# Mutations in a minibinder against a PIN domain protein

The target is a PIN domain-containing protein from Actinomycetota.

Target sequence: MLSYYLDSSAILKIIFKEDESAALVKFITEPAITSSISRVEVLRTVQRIDPSRVQLAQSELAKINIVEPIPSILTIAENFSHEVTLRSLDAIHVATLIFLSTATGGLITYDKLMAKNAEQLGLRVLAPGTKN

Starting binder: QAIFNYLKNQAKSEAGGDASEEDLEALLKIFARAYKKFLKIAKRDIKKNKDKFPPEVVELALKAIDKDIKELEEFIAQ

Co-folded model of the target and the binder:
């Protein structure tokens, strides 16, 4: 059984139930993992787009194993080499994924820049329900 | 240093805002030992799964964790 790390874009697919959402939900057979910064990113986005879904967003977030960006995770994130082109919050996601290592299924993201940067690092990246 | 600020805030949260300095120091040591144990488990798990990640990323993670463990050990020994 594989566990997956979800970034905020993946969690938003579940909340807004877009074309990929059914494939994503079916693909995840174990509780997923994310960072607590995803709670901020997701809830702020939901409030901007459709505030009526805030309770749904909180319910979906409660099903996910949420990891605090503890000092050791931040140390990993801040020490990626200058050749790594992760945005600051994406570096925290990747650092969380590496630190836990038990999310061996890889990263699920629908953010194309996140996907490109994570693939350049050699991480396994997935986007269930998309052409690629 | 960032670790000790984190642990101090956790100790204050657990003990309440009016805890004595002696009580906070005792909780701080307890939390430092627990965090060190947690880091040792994370290090073991990263090594077990290292083939699933790029080697330079694994090395960076292990180095960061070792630094934090060393700082915790020095604090606990005081």
């Amino acid at each position: 059984m594989l566990s997956y790390y979800l970034d905020s874009s993946a969690i938003l697919k579940i909340i807004f139930k877009e074309d990929e959402s059914a494939a994503l939900v079916k693909f995840i057979t174990e509780p997923a993992i994310t960072s607590s910064i995803s709670r901020v990113e997701v809830l702020r986005t939901v409030q901007r787009i459709d505030p009526s879904r805030v309770q749904l967003a909180q319910s979906e977030l409660a099903k996910i194993n949420i990891v605090e960006p503890i000092p050791s995770i931040l140390t990993i994130a801040e020490n990626f080499s200058h050749e790594v082109t992760l945005r600051s919050l994406d570096a925290i996601h990747v650092a969380t994924l590496i630190f836990l290592s038990t999310a061996t299924g890889g990263l699920i993201t629908y953010d194309k820049l996140m996907a490109k940067n994570a693939e350049q690092l050699g991480l396994r990246v997935l986007a269930p329900g998309t052409k690629n | 240093q960032a670790i000790f600020n984190y642990l101090k805030n956790q100790a204050k949260s657990e003990a309440g805002g009016d805890a004595s300095e002696e009580d906070l120091e005792a909780l701080l040591k307890i939390f430092a030992r627990a965090y060190k144990k947690f880091l040792k488990i994370a290090k073991r798990d990263i090594k077990k799964n290292k083939d699933k990640f790029p080697p330079e990323v694994v090395e960076l993670a292990l180095k960061a964790i070792d630094k934090d463990i060393k700082e915790l050990e020095e604090f606990i020994a005081q």

All structures and binding outcomes here are computed predictions, not laboratory measurements.

## Asp68 to His

The starting binder is the first reference. Its Asp68, in helix 3, touches and hydrogen-bonds to target Ser72. With histidine here, predicted affinity increases greatly, and the mutant becomes the reference.

His68 keeps the Ser72 interactions and also touches and hydrogen-bonds to target Thr75. Its largely neutral ring probably covers this part of the target helix better than a small, charged carboxylate.

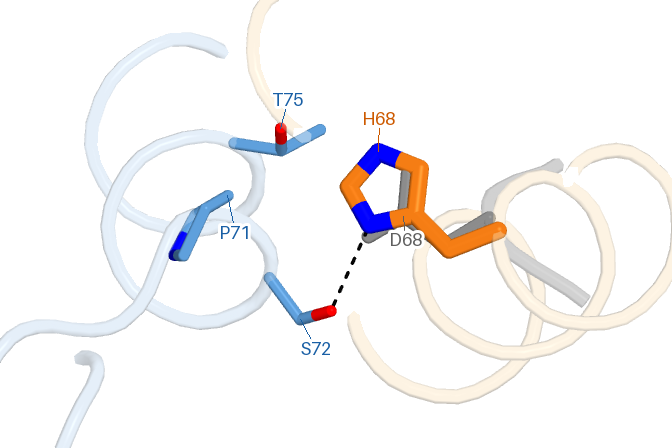
Asp68 to His beside target Pro71, Ser72 and Thr75, with the old side chain gray, the new one orange and target residues blue. Here and below, any dashes link polar atoms that lie close in one sampled model; the description keeps to bonds found in a majority of the models.

## Leu28 to Lys and Ile30 to Lys

Neither of these helix 2 residues is in steady contact with the target. Predicted binding is stronger with the lysines, and both join His68 in the reference.

The lysines make no steady contact either, but binder Tyr6 now reaches target Ile70, and binder Tyr35 reaches target Pro71. The benefit may be indirect, and it cannot be assigned to either mutation alone.

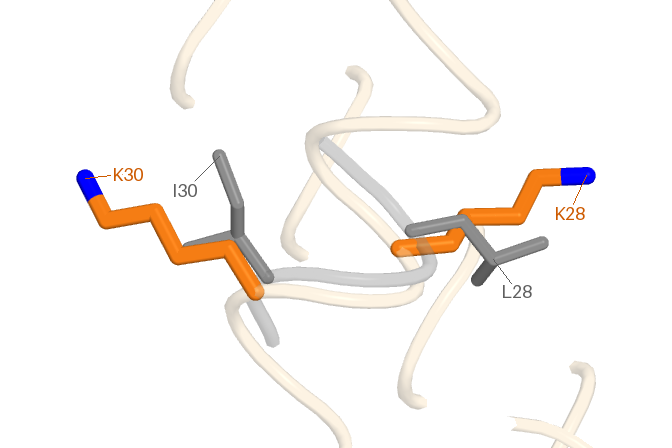
Leu28 to Lys and Ile30 to Lys, with no target residue near enough to draw.

## Tyr35 to His and Ile46 to Thr

In helix 2, Tyr35 lies against target Ile70 and Pro71 and hydrogen-bonds to the side chain and backbone of Ser72. Binder Ile46 touches target Phe99 and makes a backbone hydrogen bond to Ser101.

The modelled interaction gets much weaker, and the mutant cannot be placed reliably. Both replacements are smaller and more polar, so either may sacrifice hydrophobic contact.

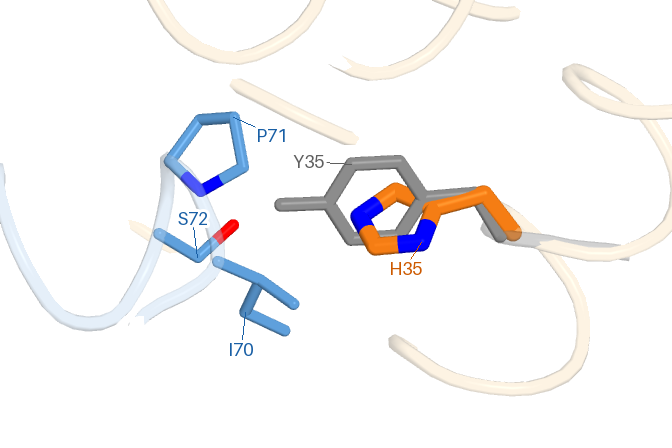
Tyr35 to His, overlaid on the reference pose, with target Ile70, Pro71 and Ser72.

## Lys52 to His and Val57 to Glu

Lys52, in helix 2, touches target Thr104, while Val57, in helix 3, meets target Ile98 and Leu121. Together the mutations are expected to reduce affinity sharply.

No dependable binding arrangement emerges. Burying glutamate's charge among hydrophobic side chains is a likely cost, although the histidine may contribute.

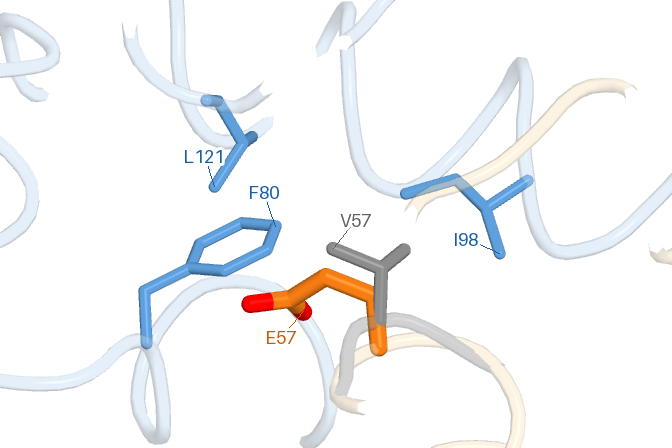
Val57 to Glu, overlaid on the reference pose, with target Phe80, Ile98 and Leu121.

## Phe53 to Tyr and Glu56 to Gln

Phe53, in the loop between helices 2 and 3, nestles against target Leu97, Ile98, Ser101 and Leu123. Binder Glu56, in helix 3, has no steady target partner. Predicted binding is far weaker for this pair.

Tyr53 hydrogen-bonds to the backbone of target Ser101 but leaves the hydrophobic residues. That looks like a poor exchange, though this mutant does not separate the two mutations.

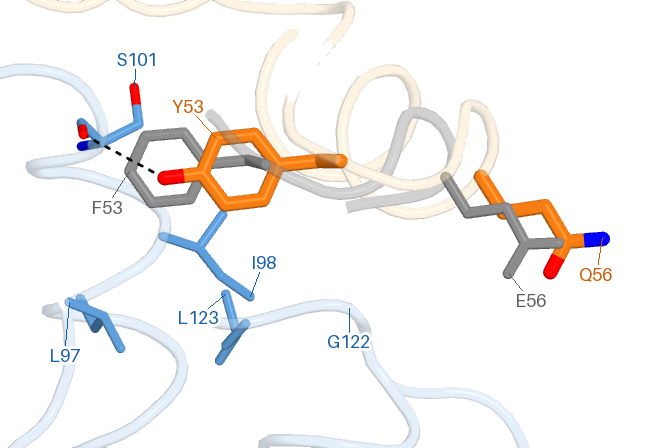
Phe53 to Tyr and Glu56 to Gln, with target Leu97, Ile98, Ser101, Gly122 and Leu123.

## His68 to Asp

In the current reference, His68 touches target Pro71 and Ser72 and hydrogen-bonds to the latter. When aspartate returns, predicted affinity decreases steeply.

Asp68 still bonds to Ser72, but neither it nor binder Tyr35 contacts Pro71. Histidine's advantage therefore seems to lie in its ring or its lack of negative charge, rather than in the bond to target Thr75, which this reference lacks.

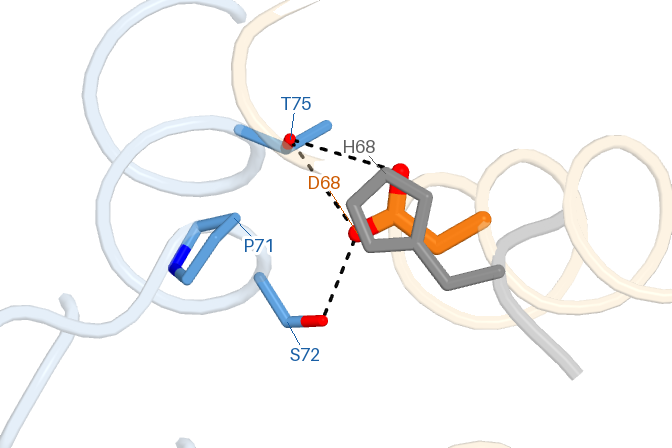
His68 to Asp, with target Pro71, Ser72 and Thr75.

## Ala2 to Arg and Phe53 to Tyr

Ala2, in helix 1, only grazes target Pro71, and binder Phe53 occupies the patch around target Ile98. The modelled interaction becomes far weaker.

Arg2 contacts target Pro71 and Leu74, hydrogen-bonds to Thr75 and forms a salt bridge with Glu78. Binder Tyr53 keeps the phenylalanine's partners this time. Although binder Tyr6 loses target Ile70, the contacts do not explain so large a decline.

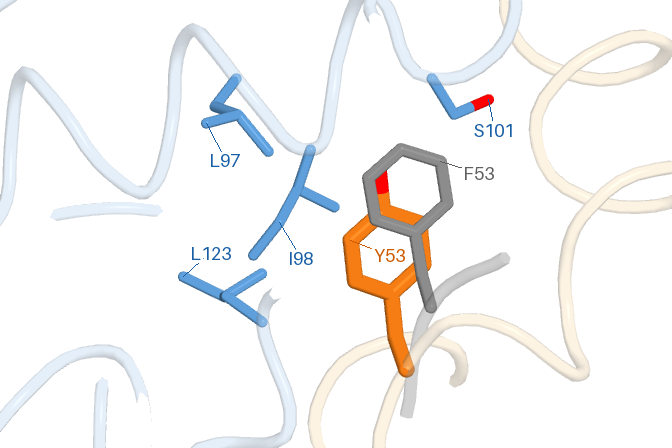
Phe53 to Tyr, with target Leu97, Ile98, Ser101 and Leu123.

## Phe53 to Tyr

This mutation adds a hydroxyl to the ring that meets target Leu97, Ile98, Ser101 and Leu123. Predicted affinity decreases greatly, and the binder's position becomes uncertain.

Tyrosine alone could thus account for both earlier results involving it. The largely hydrophobic patch probably accommodates the hydroxyl poorly, since a polar group gives up bonds to water when buried.

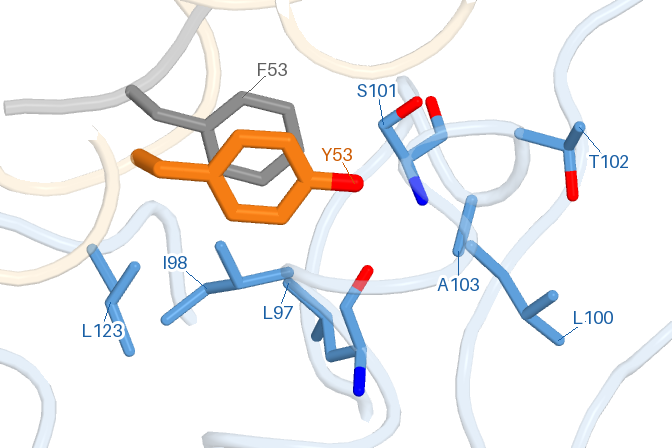
Phe53 to Tyr, overlaid on the reference pose, with target residues including Leu97, Ile98, Ser101 and Leu123.

## Ala61 to Lys

Ala61, in helix 3, rests against target Ile76. Lysine is expected to reduce affinity severely, and it yields no trustworthy model of the complex. A long, charged side chain probably cannot fit where a methyl group lets the helix approach a hydrophobic surface.

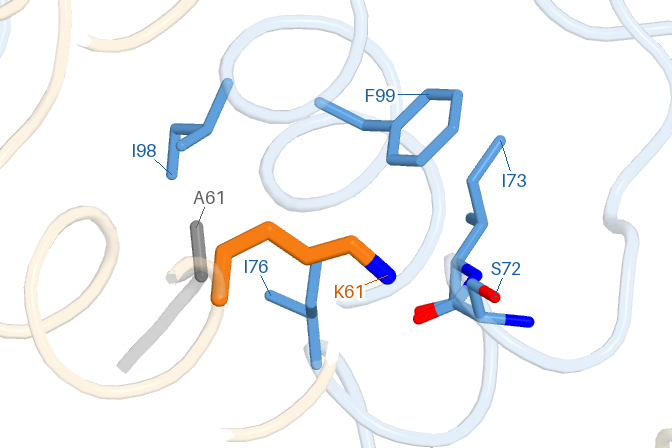
Ala61 to Lys, overlaid on the reference pose, with target residues including Ile76, Ile98 and Phe99.

## Ala2 to Arg

Here the only residue changed is Ala2, which lightly brushes target Pro71. Predicted affinity is essentially unchanged, so the reference keeps alanine.

Arg2 again reaches target Pro71, Leu74, Thr75 and Glu78, while binder Tyr6 loses target Ile70. An exposed salt bridge may barely repay the cost of displacing water and immobilizing a flexible side chain. The result also points to Tyr53 as the liability in the earlier pairing.

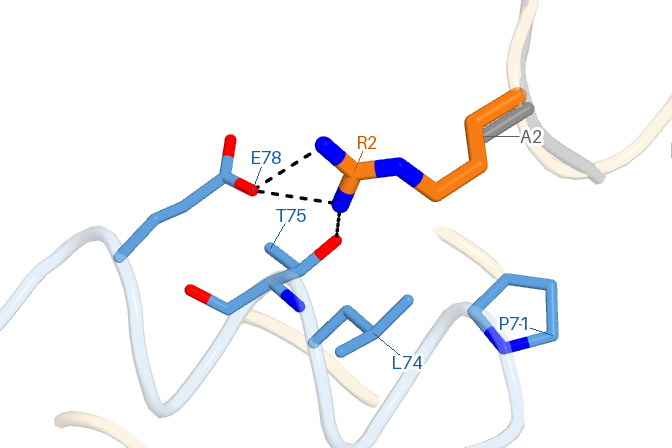
Ala2 to Arg, with target Pro71, Leu74, Thr75 and Glu78.

## Tyr35 to Met

Binder Tyr35 combines contact with target Ile70 and Pro71 with hydrogen bonds to Ser72. With methionine, predicted binding is much weaker.

Met35 retains only the Ile70 contact. A flexible, nonpolar chain apparently cannot replace a rigid ring bearing a hydrogen-bonding group.

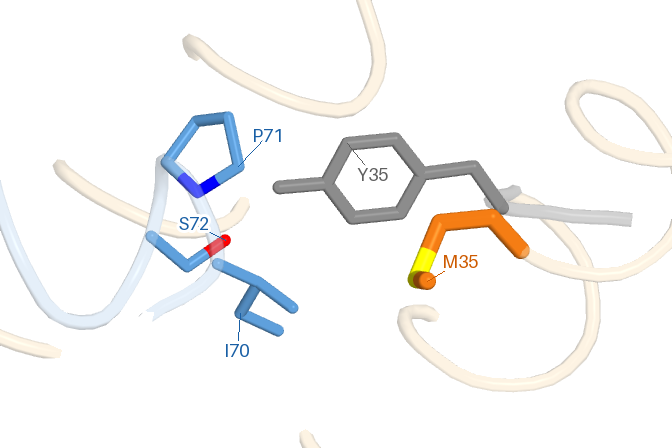
Tyr35 to Met, with target Ile70, Pro71 and Ser72.

## Tyr35 to Phe

Phenylalanine is tyrosine without the hydroxyl, here at the position facing target Ile70, Pro71 and Ser72. The modelled interaction weakens greatly, leaving no reliable placement for the binder.

Because the ring is preserved, the hydroxyl and its hydrogen bonding to Ser72 are probably what matter. This also fits the histidine and methionine mutants.

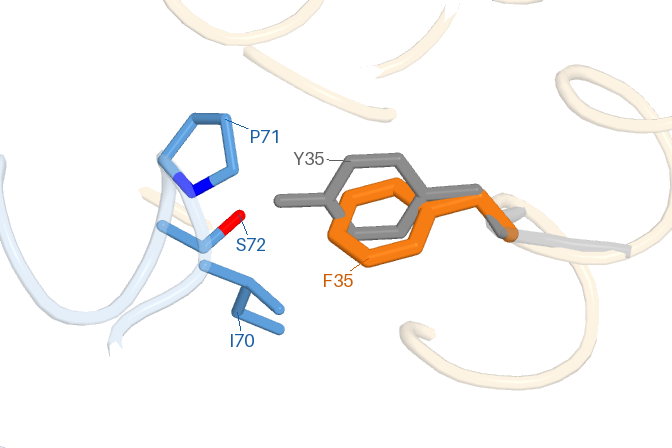
Tyr35 to Phe, overlaid on the reference pose, with target Ile70, Pro71 and Ser72.

## Asn49 to Leu

Asn49, in helix 2, touches Thr104 in a target loop. Leucine brings a large decrease in predicted affinity, and the complex is too uncertain to inspect. A polar amide may suit this serine- and threonine-rich loop better, but the original contact hardly explains the size of the effect.

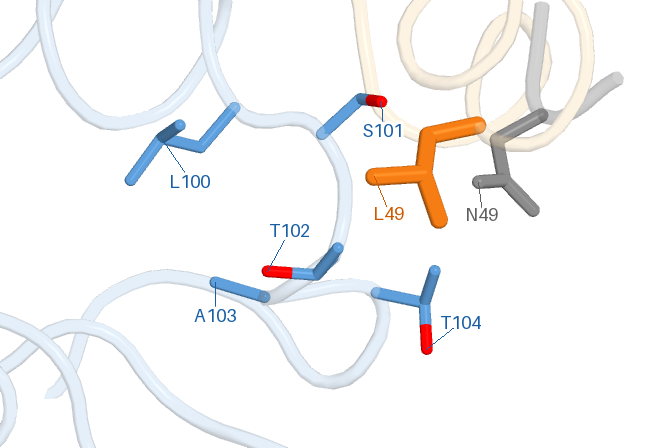
Asn49 to Leu, overlaid on the reference pose, with target Leu100 through Thr104.

## Ile3 to Val and His68 to Asp

Ile3, in helix 1, touches target Pro71, and binder His68 meets target Pro71 and Ser72. For this mutant, predicted binding is far weaker.

Val3 preserves the proline contact, whereas Asp68 loses it and hydrogen-bonds to both the backbone and side chain of Ser72. Aspartate is the likelier cause, given its similar effect alone.

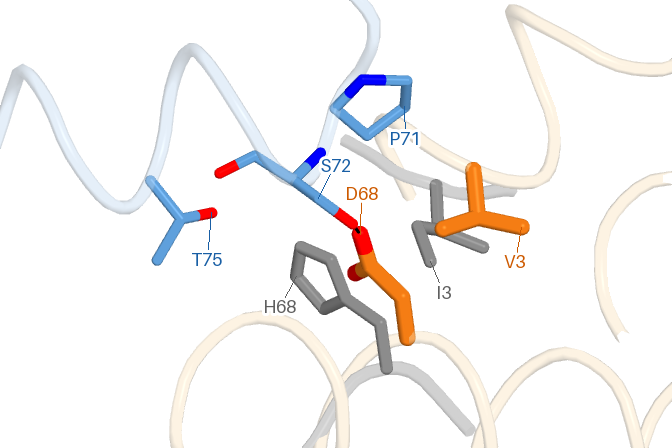
Ile3 to Val and His68 to Asp, with target Pro71, Ser72 and Thr75.

## Ile46 to Val

Binder Ile46 leans on target Phe99 and makes a backbone hydrogen bond to Ser101. Valine, one carbon smaller, is expected to reduce affinity greatly.

The binder shifts, and Val46 only skims target Ile98, Phe99 and Ser101. Isoleucine's full reach seems necessary to seat helix 2, consistent with the earlier mutant carrying the similarly short threonine.

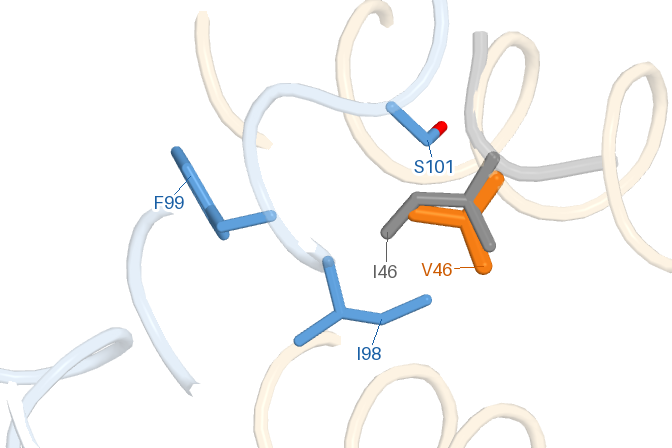
Ile46 to Val, with target Ile98, Phe99 and Ser101.

## Leu60 to Val and Ile65 to Trp

In helix 3, Leu60 contacts target Asn79 and Phe80, and Ile65 contacts target Phe99. Predicted affinity decreases sharply.

Val60 scarcely reaches the target. Trp65 touches target Ile76 and Phe99 and hydrogen-bonds to the Ser72 backbone, but binder Phe38, Asp45 and His68 lose contacts. The bulky indole may disturb its neighbors, or valine may be too short; their effects are not separated.

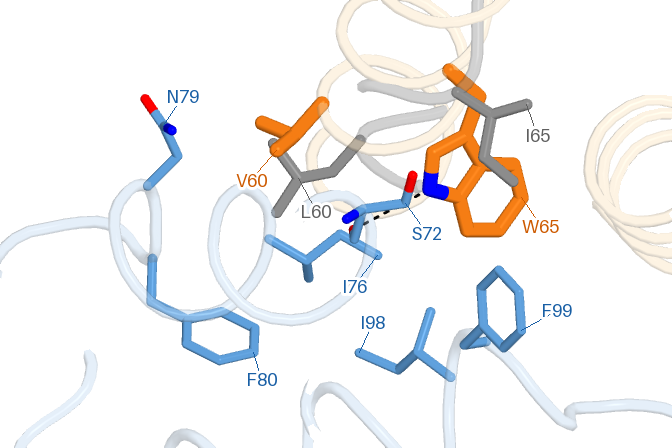
Leu60 to Val and Ile65 to Trp, with target residues including Ser72, Ile76, Asn79, Phe80 and Phe99.

## Ala64 to Phe

Ala64, in helix 3, sits against target Thr75. With phenylalanine the modelled interaction gets much weaker, and no convincing arrangement is found. As at binder position 61, the helices probably approach too closely to admit a large side chain.

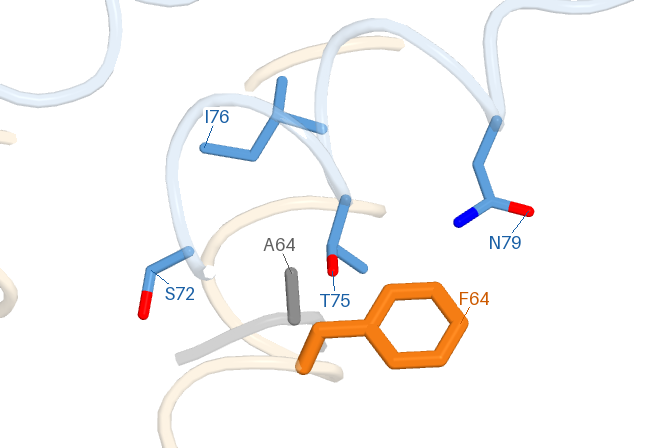
Ala64 to Phe, overlaid on the reference pose, with target Ser72, Thr75, Ile76 and Asn79.

## Tyr6 to Leu

Tyr6, in helix 1, covers target Ile70 and Pro71. Predicted binding is much weaker with leucine, and the binder's orientation is unresolved. Aromatic rings often stack well against proline, and leucine's branched shape may be a poor substitute for that flat face.

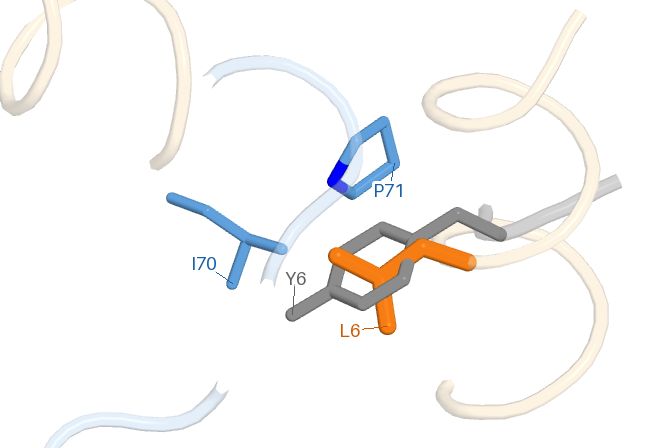
Tyr6 to Leu, overlaid on the reference pose, with target Ile70 and Pro71.

## Phe53 to His and His68 to Gln

Binder Phe53 contacts target Leu97, Ile98, Ser101 and Leu123, while binder His68 contacts target Pro71 and Ser72. A steep decrease in predicted affinity follows, without a dependable structure.

A polar ring at position 53 may suit the hydrophobic patch poorly, echoing tyrosine, but losing the ring at position 68 could also contribute.

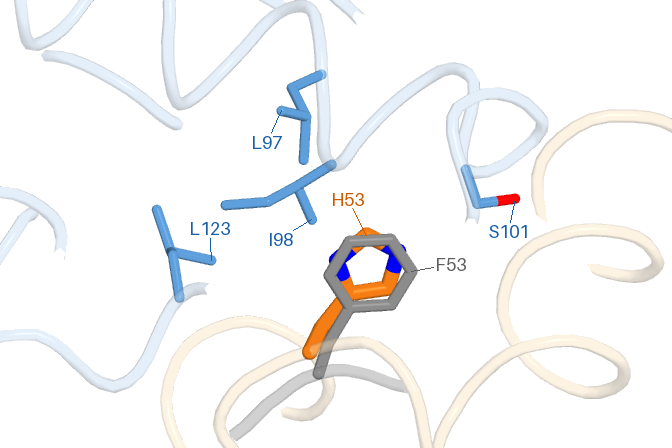
Phe53 to His, overlaid on the reference pose, with target Leu97, Ile98, Ser101 and Leu123.

## The final design and what the target wants

The best design carries Asp68 to His, Leu28 to Lys and Ile30 to Lys. Its predicted binding is far stronger than the starting binder's, and its interface is modelled with confidence.

Final binder: QAIFNYLKNQAKSEAGGDASEEDLEALKKKFARAYKKFLKIAKRDIKKNKDKFPPEVVELALKAIDKHIKELEEFIAQ

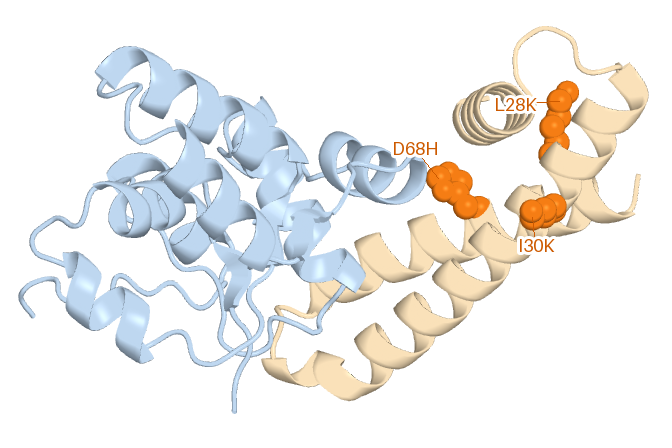
The final complex, with the target pale blue, the binder pale orange and the mutated side chains as orange spheres.

Around target Ile70, Pro71 and Ser72, the predictions favor rings on the binder: tyrosine at 6, tyrosine with its hydroxyl at 35, and histidine rather than aspartate at 68. Against target Leu97, Ile98 and Phe99, they favor closely fitting hydrophobic side chains, namely binder Phe53, Ile46 and probably Val57. They also favor small residues at binder positions 61 and 64, asparagine over leucine at 49, and the lysine pair at 28 and 30, outside the interface.

The changes to avoid, by these predictions, are added bulk where the helices meet, polar groups on the hydrophobic patch and a shorter side chain at 46. New polar contacts, such as those of arginine at position 2, need not enhance predicted affinity.